# Designing a minibinder against an archaeal VapC ribonuclease

A threonine near the end of a helix marked the centre of this site on the archaeal ribonuclease VapC. The starting minibinder, 86 residues long, laid its third and fourth helices against that threonine and the neighbouring loops. Every structure and binding effect described here was computed, not measured.

Target sequence: MRKKTGFSEMYLVDTSVWIDIFRETESGKNAMKKIAGKDRYACAVTIVEMSKWCHSNNFAAAQILPRVETSCSGILNSSRAGEFTAGKMWFEANKGIKKSGRQVGLIDCIIAATAGENDLTVLTKDKHFQRFTNIKKEII

Starting binder: SKEEIARRYIDRILEMAFSDEPVDAEEARDIVRELRAKGFSKSEIFLIMDKAQDEFFKSPSRTEESLQKFMTIMKLMKAQIRKEDQ

Co-folded model of the target and the binder:
């Protein structure tokens, strides 16, 4: 185990936050201040989401995706065990939610499971992450 | 001051990225070693790298070649930081 005292100093930054950072919204600027000088990661599935976002908005992915990579200490793939955990989270987070209610998506579950496995704090704009009780998170 | 030192090293990173010369891997590692010798923490070096990244990606001079050089410099610096953190 690392001897660092501040577990919230290591972040897994989700897609919505990356988008705000690149657009330099007020939320994105505040996120940059929060992670400044701190270790940070992105999940590999965020790269997929960012690529789709680039194409949907006519941005050149070749200009945007390297910025995510250079900003991070690493891009994390899910592990087999993390994928099993993500499936459990997906079921449990949506248990008792009406079909008409807002469902937690698979991608968020993969991000949450990856963060838990790597002892990272998820930095997100998505309040759905409140439903993941066994992971560290900061909702902005 | 640490701010003046940080500015010089940000400039040095950017000069390497925009240079016509291939990235000198030992020069990239030396940036980390020198900053640590000057009393910069891991966190303070990450902050220098964050500022260098912001300036690099906003630069009108950015090309595919300088991008590859910048990515190499950042990778080497991160690897050196991890090595010294052990």
């Amino acid at each position: 185990m690392r001897k660092k005292t501040g577990f919230s100093e290591m972040y897994l930054v989700d897609t919505s936050v990356w988008i705000d950072i690149f657009r330099e919204t007020e939320s994105g600027k505040n996120a940059m201040k929060k992670i400044a000088g701190k270790d940070r990661y992105a999940c590999a599935v965020t790269i997929v989401e960012m690529s789709k976002w680039c194409h949907s908005n006519n941005f050149a992915a070749a200009q945007i995706l390297p910025r995510v990579e250079t900003s991070c200490s690493g891009i994390l793939n899910s592990s087999r065990a993390g994928e099993f955990t993500a499936g459990k989270m997906w079921f449990e987070a949506n248990k008792g939610i009406k079909k008409s209610g807002r469902q937690v998506g698979l991608i968020d579950c993969i991000i949450a499971a990856t963060a838990g496995e790597n002892d990272l704090t998820v930095l997100t704009k998505d309040k759905h992450f409140q439903r993941f009780t066994n992971i560290k998170k900061e909702i902005i | 001051s640490k701010e003046e030192i940080a500015r010089r090293y940000i400039d040095r990173i950017l000069e390497m990225a925009f240079s016509d010369e291939p990235v000198d891997a030992e020069e990239a590692r030396d940036i980390v070693r020198e900053l640590r010798a000057k009393g910069f923490s891991k966190s303070e070096i990450f902050l220098i790298m964050d500022k260098a990244q912001d300036e690099f990606f906003k630069s009108p001079s950015r090309t595919e070649e300088s991008l590859q050089k910048f990515m190499t410099i950042m990778k080497l610096m991160k690897a050196q930081i991890r090595k010294e953190d052990q």

The target's Thr70 was met by binder residues Gln53, Phe70, Met71 and Lys78. To one side lay the target's Pro66 and Arg67, and to the other its loop from Ala36 to Arg40. All mutations below were in the binder, and each mutant was compared with the baseline, the best design up to that point.

## Helix 3 and its neighbours

The mutant p.Gln53Met/p.Phe57Asn/p.Lys58Gln/p.Leu67Ile gave a large predicted loss. In the baseline, Gln53 hydrogen-bonded to the target's Thr70 and to the backbone of Arg67 and Ser71, bonds that methionine is poorly equipped to make. The binder's Phe57 rested on target Arg67, Lys58 paired with target Glu24, and Leu67 touched target Pro66. The mutant could not be placed reliably, so its own contacts were unknown.

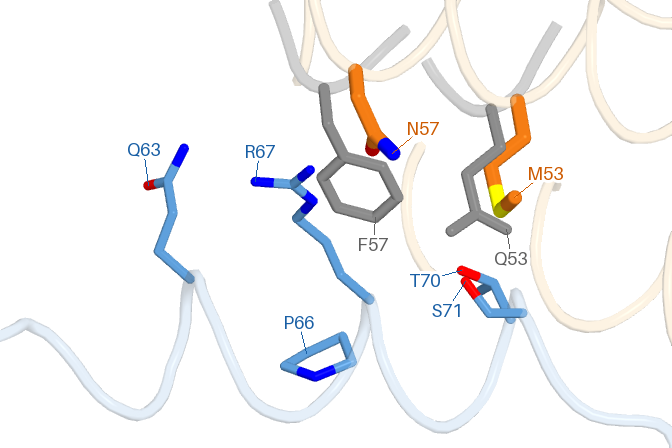
Mutations p.Gln53Met/p.Phe57Asn near the target's Pro66, Arg67, Thr70 and Ser71, with old side chains in gray, new ones in orange and target residues in blue. Each close-up shows one of several predicted models, with close polar atoms joined by dashes; the text counts only contacts that most of the models share.

With p.Leu47Glu/p.Gln53Tyr/p.Phe57Glu/p.Asp85Trp, predicted affinity decreased sharply. Again no dependable binding mode emerged. Leu47 had only grazed the target and Asp85 had no steady partner, so suspicion fell on the bulky tyrosine at a hydrogen-bonding position and the charge replacing the Phe57 ring, though neither was isolated.

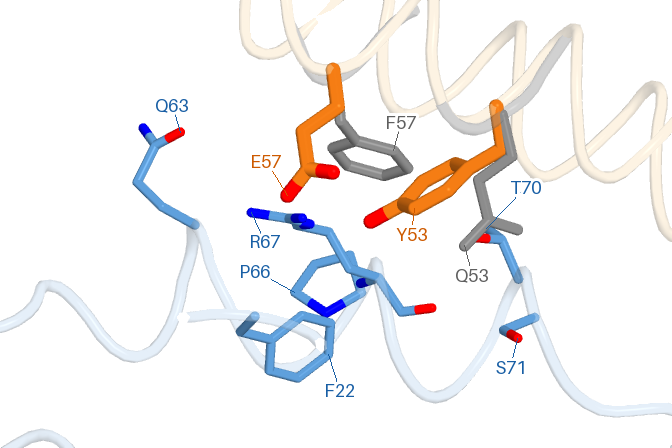
Mutations p.Gln53Tyr/p.Phe57Glu, laid onto the baseline's pose, near the target's Gln63, Pro66, Arg67, Thr70 and Ser71.

Next, p.Lys42Glu/p.Leu47Ala/p.Arg62Gln/p.Phe70Tyr underperformed badly in silico. Its position on the target was uncertain. Lys42 had sat near target Asp39, which could repel a glutamate, and alanine shortened Leu47's reach toward target Ala36 and Gly37. The other mutations altered Arg62's hydrogen bond partnership with target Gln63 and added a hydroxyl to the ring lying on target Thr70.

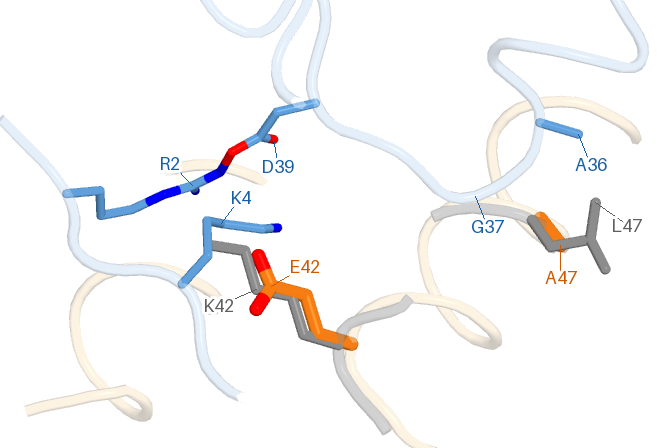
Mutations p.Lys42Glu/p.Leu47Ala beside the target's Ala36, Gly37 and Asp39.

Predicted binding was also greatly reduced by p.Phe46Tyr/p.Gln53Asn/p.Leu67Phe/p.Arg82Tyr. No trustworthy complex was obtained. Besides shortening Gln53, this mutant enlarged the side chains facing the target's Gly37 and Pro66 and put a ring near its Ser73. Crowding was plausible, but no single mutation could be blamed.

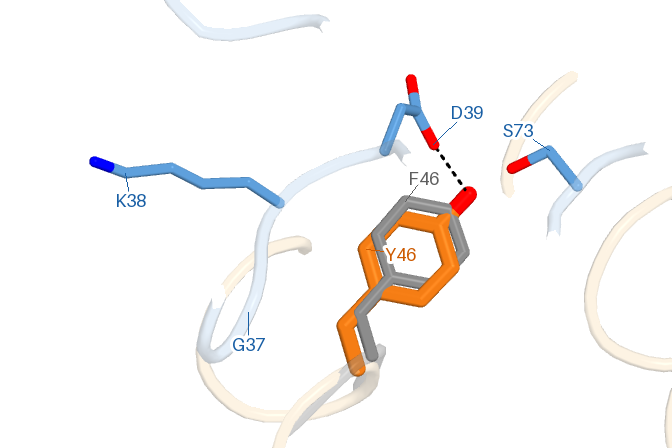
Mutation p.Phe46Tyr beside the target's Gly37, Lys38, Asp39 and Ser73.

The combination p.Lys42Glu/p.Leu47Met/p.Lys58Ser/p.Phe70Tyr brought a clear predicted loss. Tyr70 still lay on the target's Thr70, and Met47 brushed its Gly37. Glu42 made no steady contact, and Ser58 gave up the salt bridge to target Glu24. The binder had become more negative opposite two acidic residues, which may have contributed. The starting design remained the baseline.

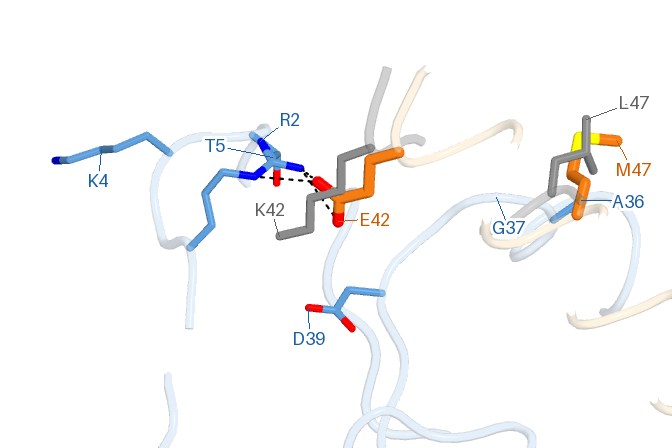
Mutations p.Lys42Glu/p.Leu47Met near the target's Ala36, Gly37 and Asp39.

## Around the target's Thr70 and Glu24

On its own, p.Gln53Asn produced a clear predicted gain and became the baseline. Asparagine kept the amide on a side chain one carbon shorter. It hydrogen-bonded to the target's Thr70 and Ser71 and dropped the bond to the Arg67 backbone, while the binder's Asp54 gained a salt bridge with that arginine. The shorter reach probably let helix 3 sit more favorably. The same mutation had been in an earlier losing mutant, showing how companions can mask a benefit.

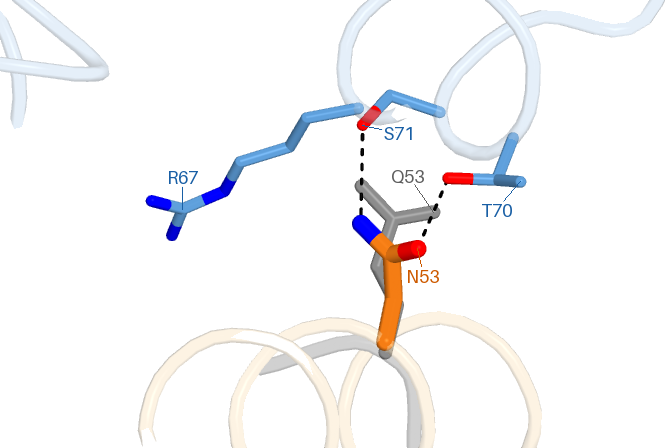
Mutation p.Gln53Asn with the target's Arg67, Thr70 and Ser71.

The mutant p.Asp54Pro/p.Arg62Phe/p.Leu67His/p.Lys78Gln was far inferior in silico. It had no convincing placement. Proline removed the new salt bridge and could have distorted helix 3. Also at stake were Arg62's bond to target Gln63, Leu67's contact with target Pro66, and Lys78's bonds to the backbone of target Glu69, Thr70 and Cys72.

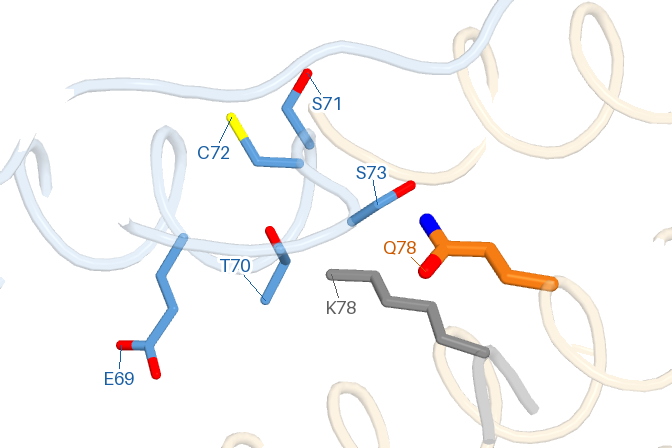
Mutation p.Lys78Gln beside the target's stretch from Glu69 to Ser73.

Predicted binding was essentially unchanged by p.Lys58Gly, which was not kept. The salt bridge to target Glu24 disappeared, while the binder's Lys78 picked up a contact with target Ser73. The bridge seemed dispensable, as exposed ion pairs often are, since water competes for both charges.

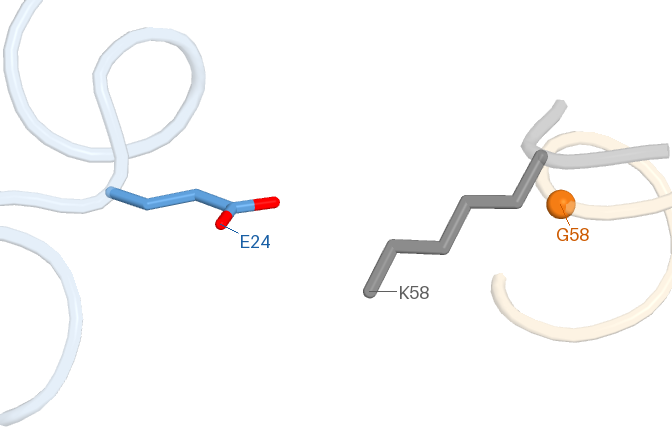
Mutation p.Lys58Gly opposite the target's Glu24.

## The target's Gly37 loop and the Arg67 face

A large predicted loss followed p.Lys42Gly/p.Phe46Thr/p.Asp50Leu/p.Met74Tyr. The mutant's docking was too uncertain to interpret. In the baseline, Lys42 and Asp50 formed salt bridges with the target's Asp39 and Arg40, Phe46 covered its Gly37 to Asp39, and Met74 touched its Thr70. Removing both charges and the ring together probably left little to hold the loop.

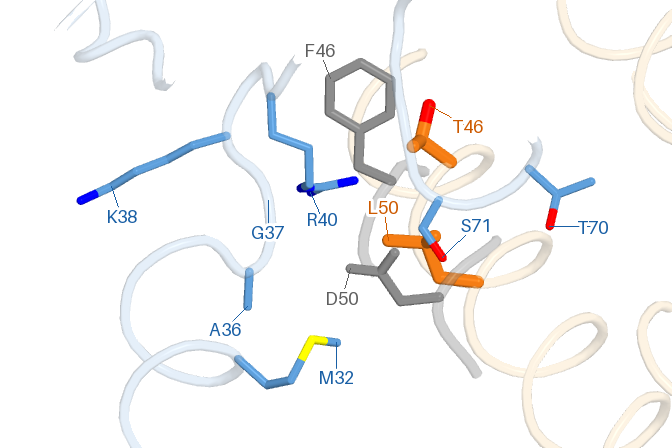
Mutations p.Phe46Thr/p.Asp50Leu near the target's Ala36, Gly37, Lys38 and Arg40.

The single mutant p.Phe46Leu clearly outperformed the baseline in silico and replaced it. Leucine still rested against the target's Gly37 and Lys38 but no longer reached Asp39. A compact nonpolar side chain may have fitted this loop better than a ring, without crowding the aspartate.

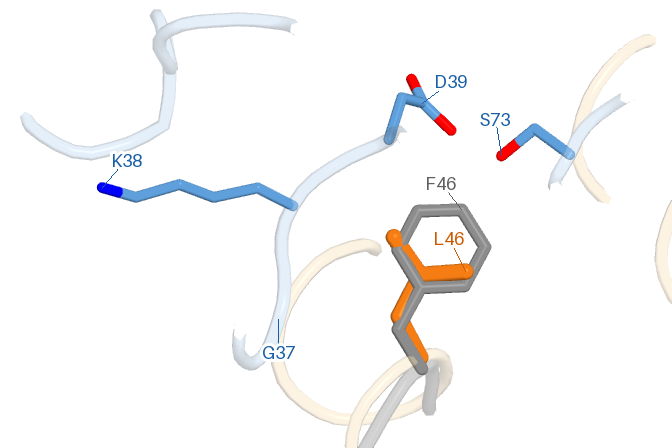
Mutation p.Phe46Leu against the target's Gly37, Lys38 and Asp39.

Predicted affinity decreased steeply with p.Phe57Met. Methionine kept the contact with target Arg67 and added one with Thr70, while the binder's Met74 lost its hold on that threonine. A flat aromatic ring can lie along an arginine in a way a flexible chain cannot, which would fit the losses of earlier mutants lacking Phe57.

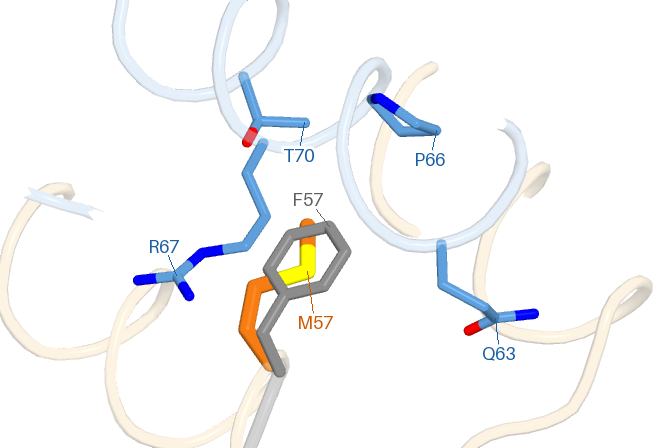
Mutation p.Phe57Met near the target's Pro66, Arg67 and Thr70.

Introducing p.Lys42Arg made no appreciable difference to predicted binding, so lysine stayed. Both residues formed a salt bridge with target Asp39, suggesting that either positive side chain would serve.

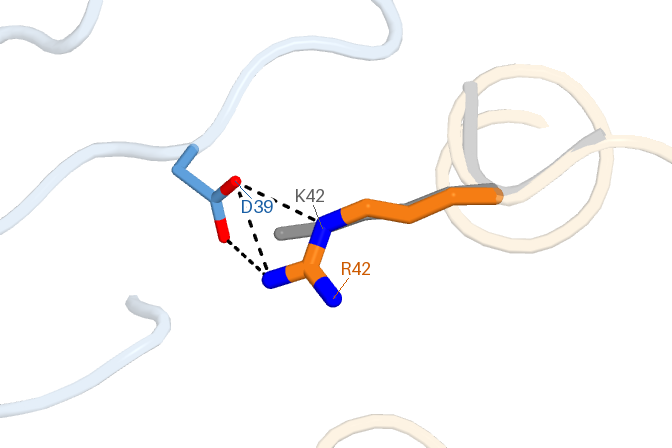
Mutation p.Lys42Arg opposite the target's Asp39.

## Helix 4 and the contacts flanking it

Predicted binding was clearly improved by p.Arg62Leu/p.Met74Phe/p.Lys78His/p.Ile81Val, and all four mutations were carried forward. Leu62 traded a hydrogen bond to target Gln63 for packing, and Phe74 took over methionine's contact with target Thr70. Lys78 had bonded to the backbone of target Glu69 and Cys72, whereas His78 bonded to that of Thr70 and Cys72 and leaned on Cys72 and Ser73.

Position 81 had no steady contact before or after, and the binder's Asp85 came close to the like-charged target Asp39. Rigid rings may have fitted the end of the target helix more snugly, but the gain belonged to the group.

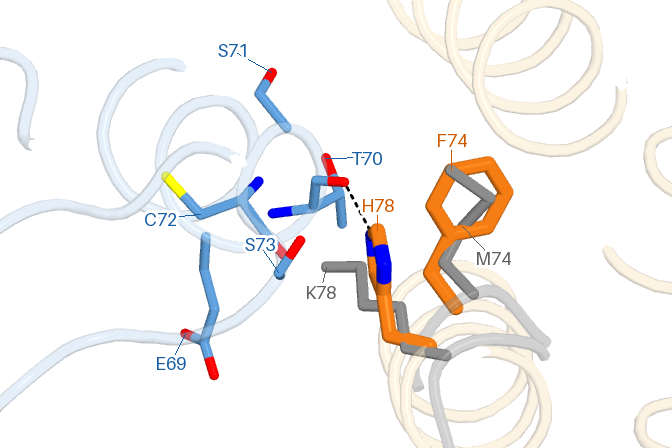
Mutations p.Met74Phe/p.Lys78His beside the target's Thr70, Cys72 and Ser73.

The mutant p.Ser43Val/p.Leu46Asn/p.Asp50Leu/p.Asp54Glu fell far below this baseline in silico. Val43 lost serine's hydrogen bond to the target's Gly37 backbone, and Asn46 made one but lost contact with target Lys38. Leu50 touched target Met32 and Ala36 instead of pairing with Arg40, and Glu54 only skimmed target Arg67. Losing both arginine salt bridges was a likely cause, though not an isolated one.

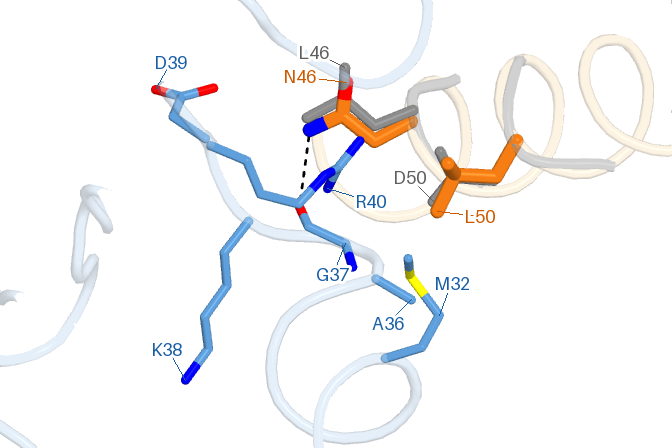
Mutations p.Leu46Asn/p.Asp50Leu near the target's Met32, Ala36, Gly37, Lys38 and Arg40.

For p.Phe57Ile/p.Phe74Ile/p.His78Phe/p.Arg82Val, the predicted loss was large. No reliable arrangement of the complex was found. The mutations removed the rings lying on the target's Pro66, Arg67 and Thr70, along with the groups through which His78 and Arg82 bonded to the backbone of its Thr70, Cys72 and Ser73.

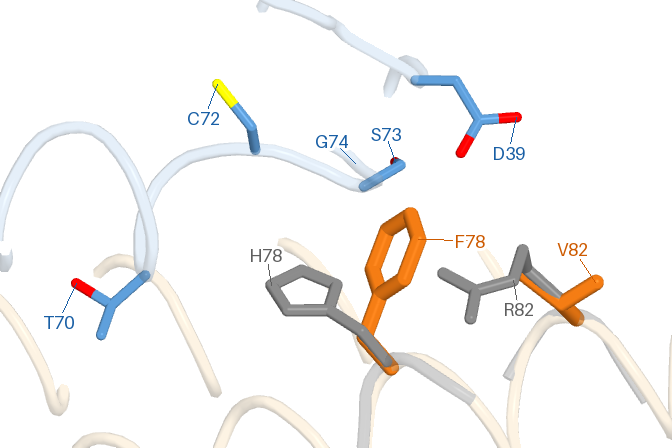
Mutations p.His78Phe/p.Arg82Val, laid onto the baseline's pose, near the target's Thr70, Cys72 and Ser73.

Alone, p.Asp50Phe greatly reduced predicted binding. The ring lay against the target's Arg40 and Ser71, but the salt bridge was gone, and relief of the like-charge contact between binder Asp85 and target Asp39 did not compensate. Together with both Leu50 mutants, this suggested that Arg40 needed a negative partner.

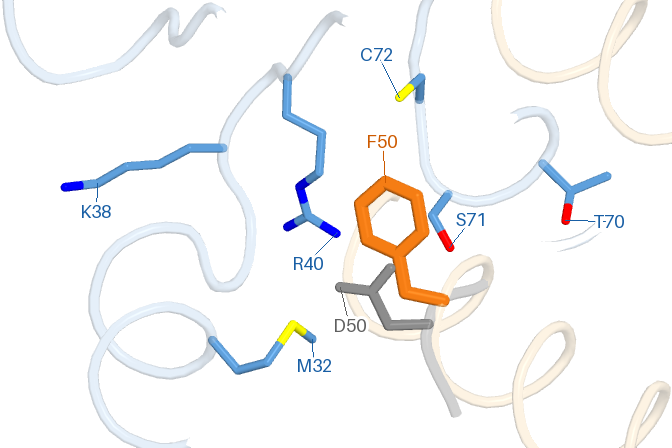
Mutation p.Asp50Phe near the target's Arg40, Thr70 and Ser71.

## What the site favored

The best design carried p.Phe46Leu/p.Gln53Asn/p.Arg62Leu/p.Met74Phe/p.Lys78His/p.Ile81Val. It was predicted to bind far better than the start, with a confidently modelled interface.

Final binder: SKEEIARRYIDRILEMAFSDEPVDAEEARDIVRELRAKGFSKSEILLIMDKANDEFFKSPSLTEESLQKFMTIFKLMHAQVRKEDQ

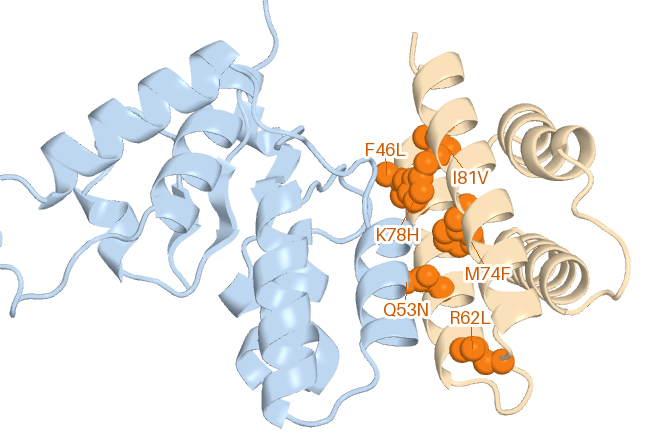
The final complex, with the target in pale blue, the binder in pale orange and side chains that differ from the start as orange spheres.

The predictions favored four binder residues most directly: a compact nonpolar Leu46 on the target's Gly37 loop, an acidic Asp50 against its Arg40, a short amide, Asn53, at its Thr70 and Ser71, and an aromatic Phe57 on its Pro66 and Arg67.

Evidence was less direct for Asp54 pairing with target Arg67, Ser43 bonding to target Gly37, and the group containing Leu62, Phe74 and His78. Binder position 42 accepted lysine or arginine, and Lys58 appeared expendable.

The predictions argued against nonpolar residues at binder position 50 and against giving up the ring at 57. More tentatively, they disfavored an acid at 42, proline in helix 3, and removing the hydrogen-bond donors that met the target's backbone from Thr70 to Ser73.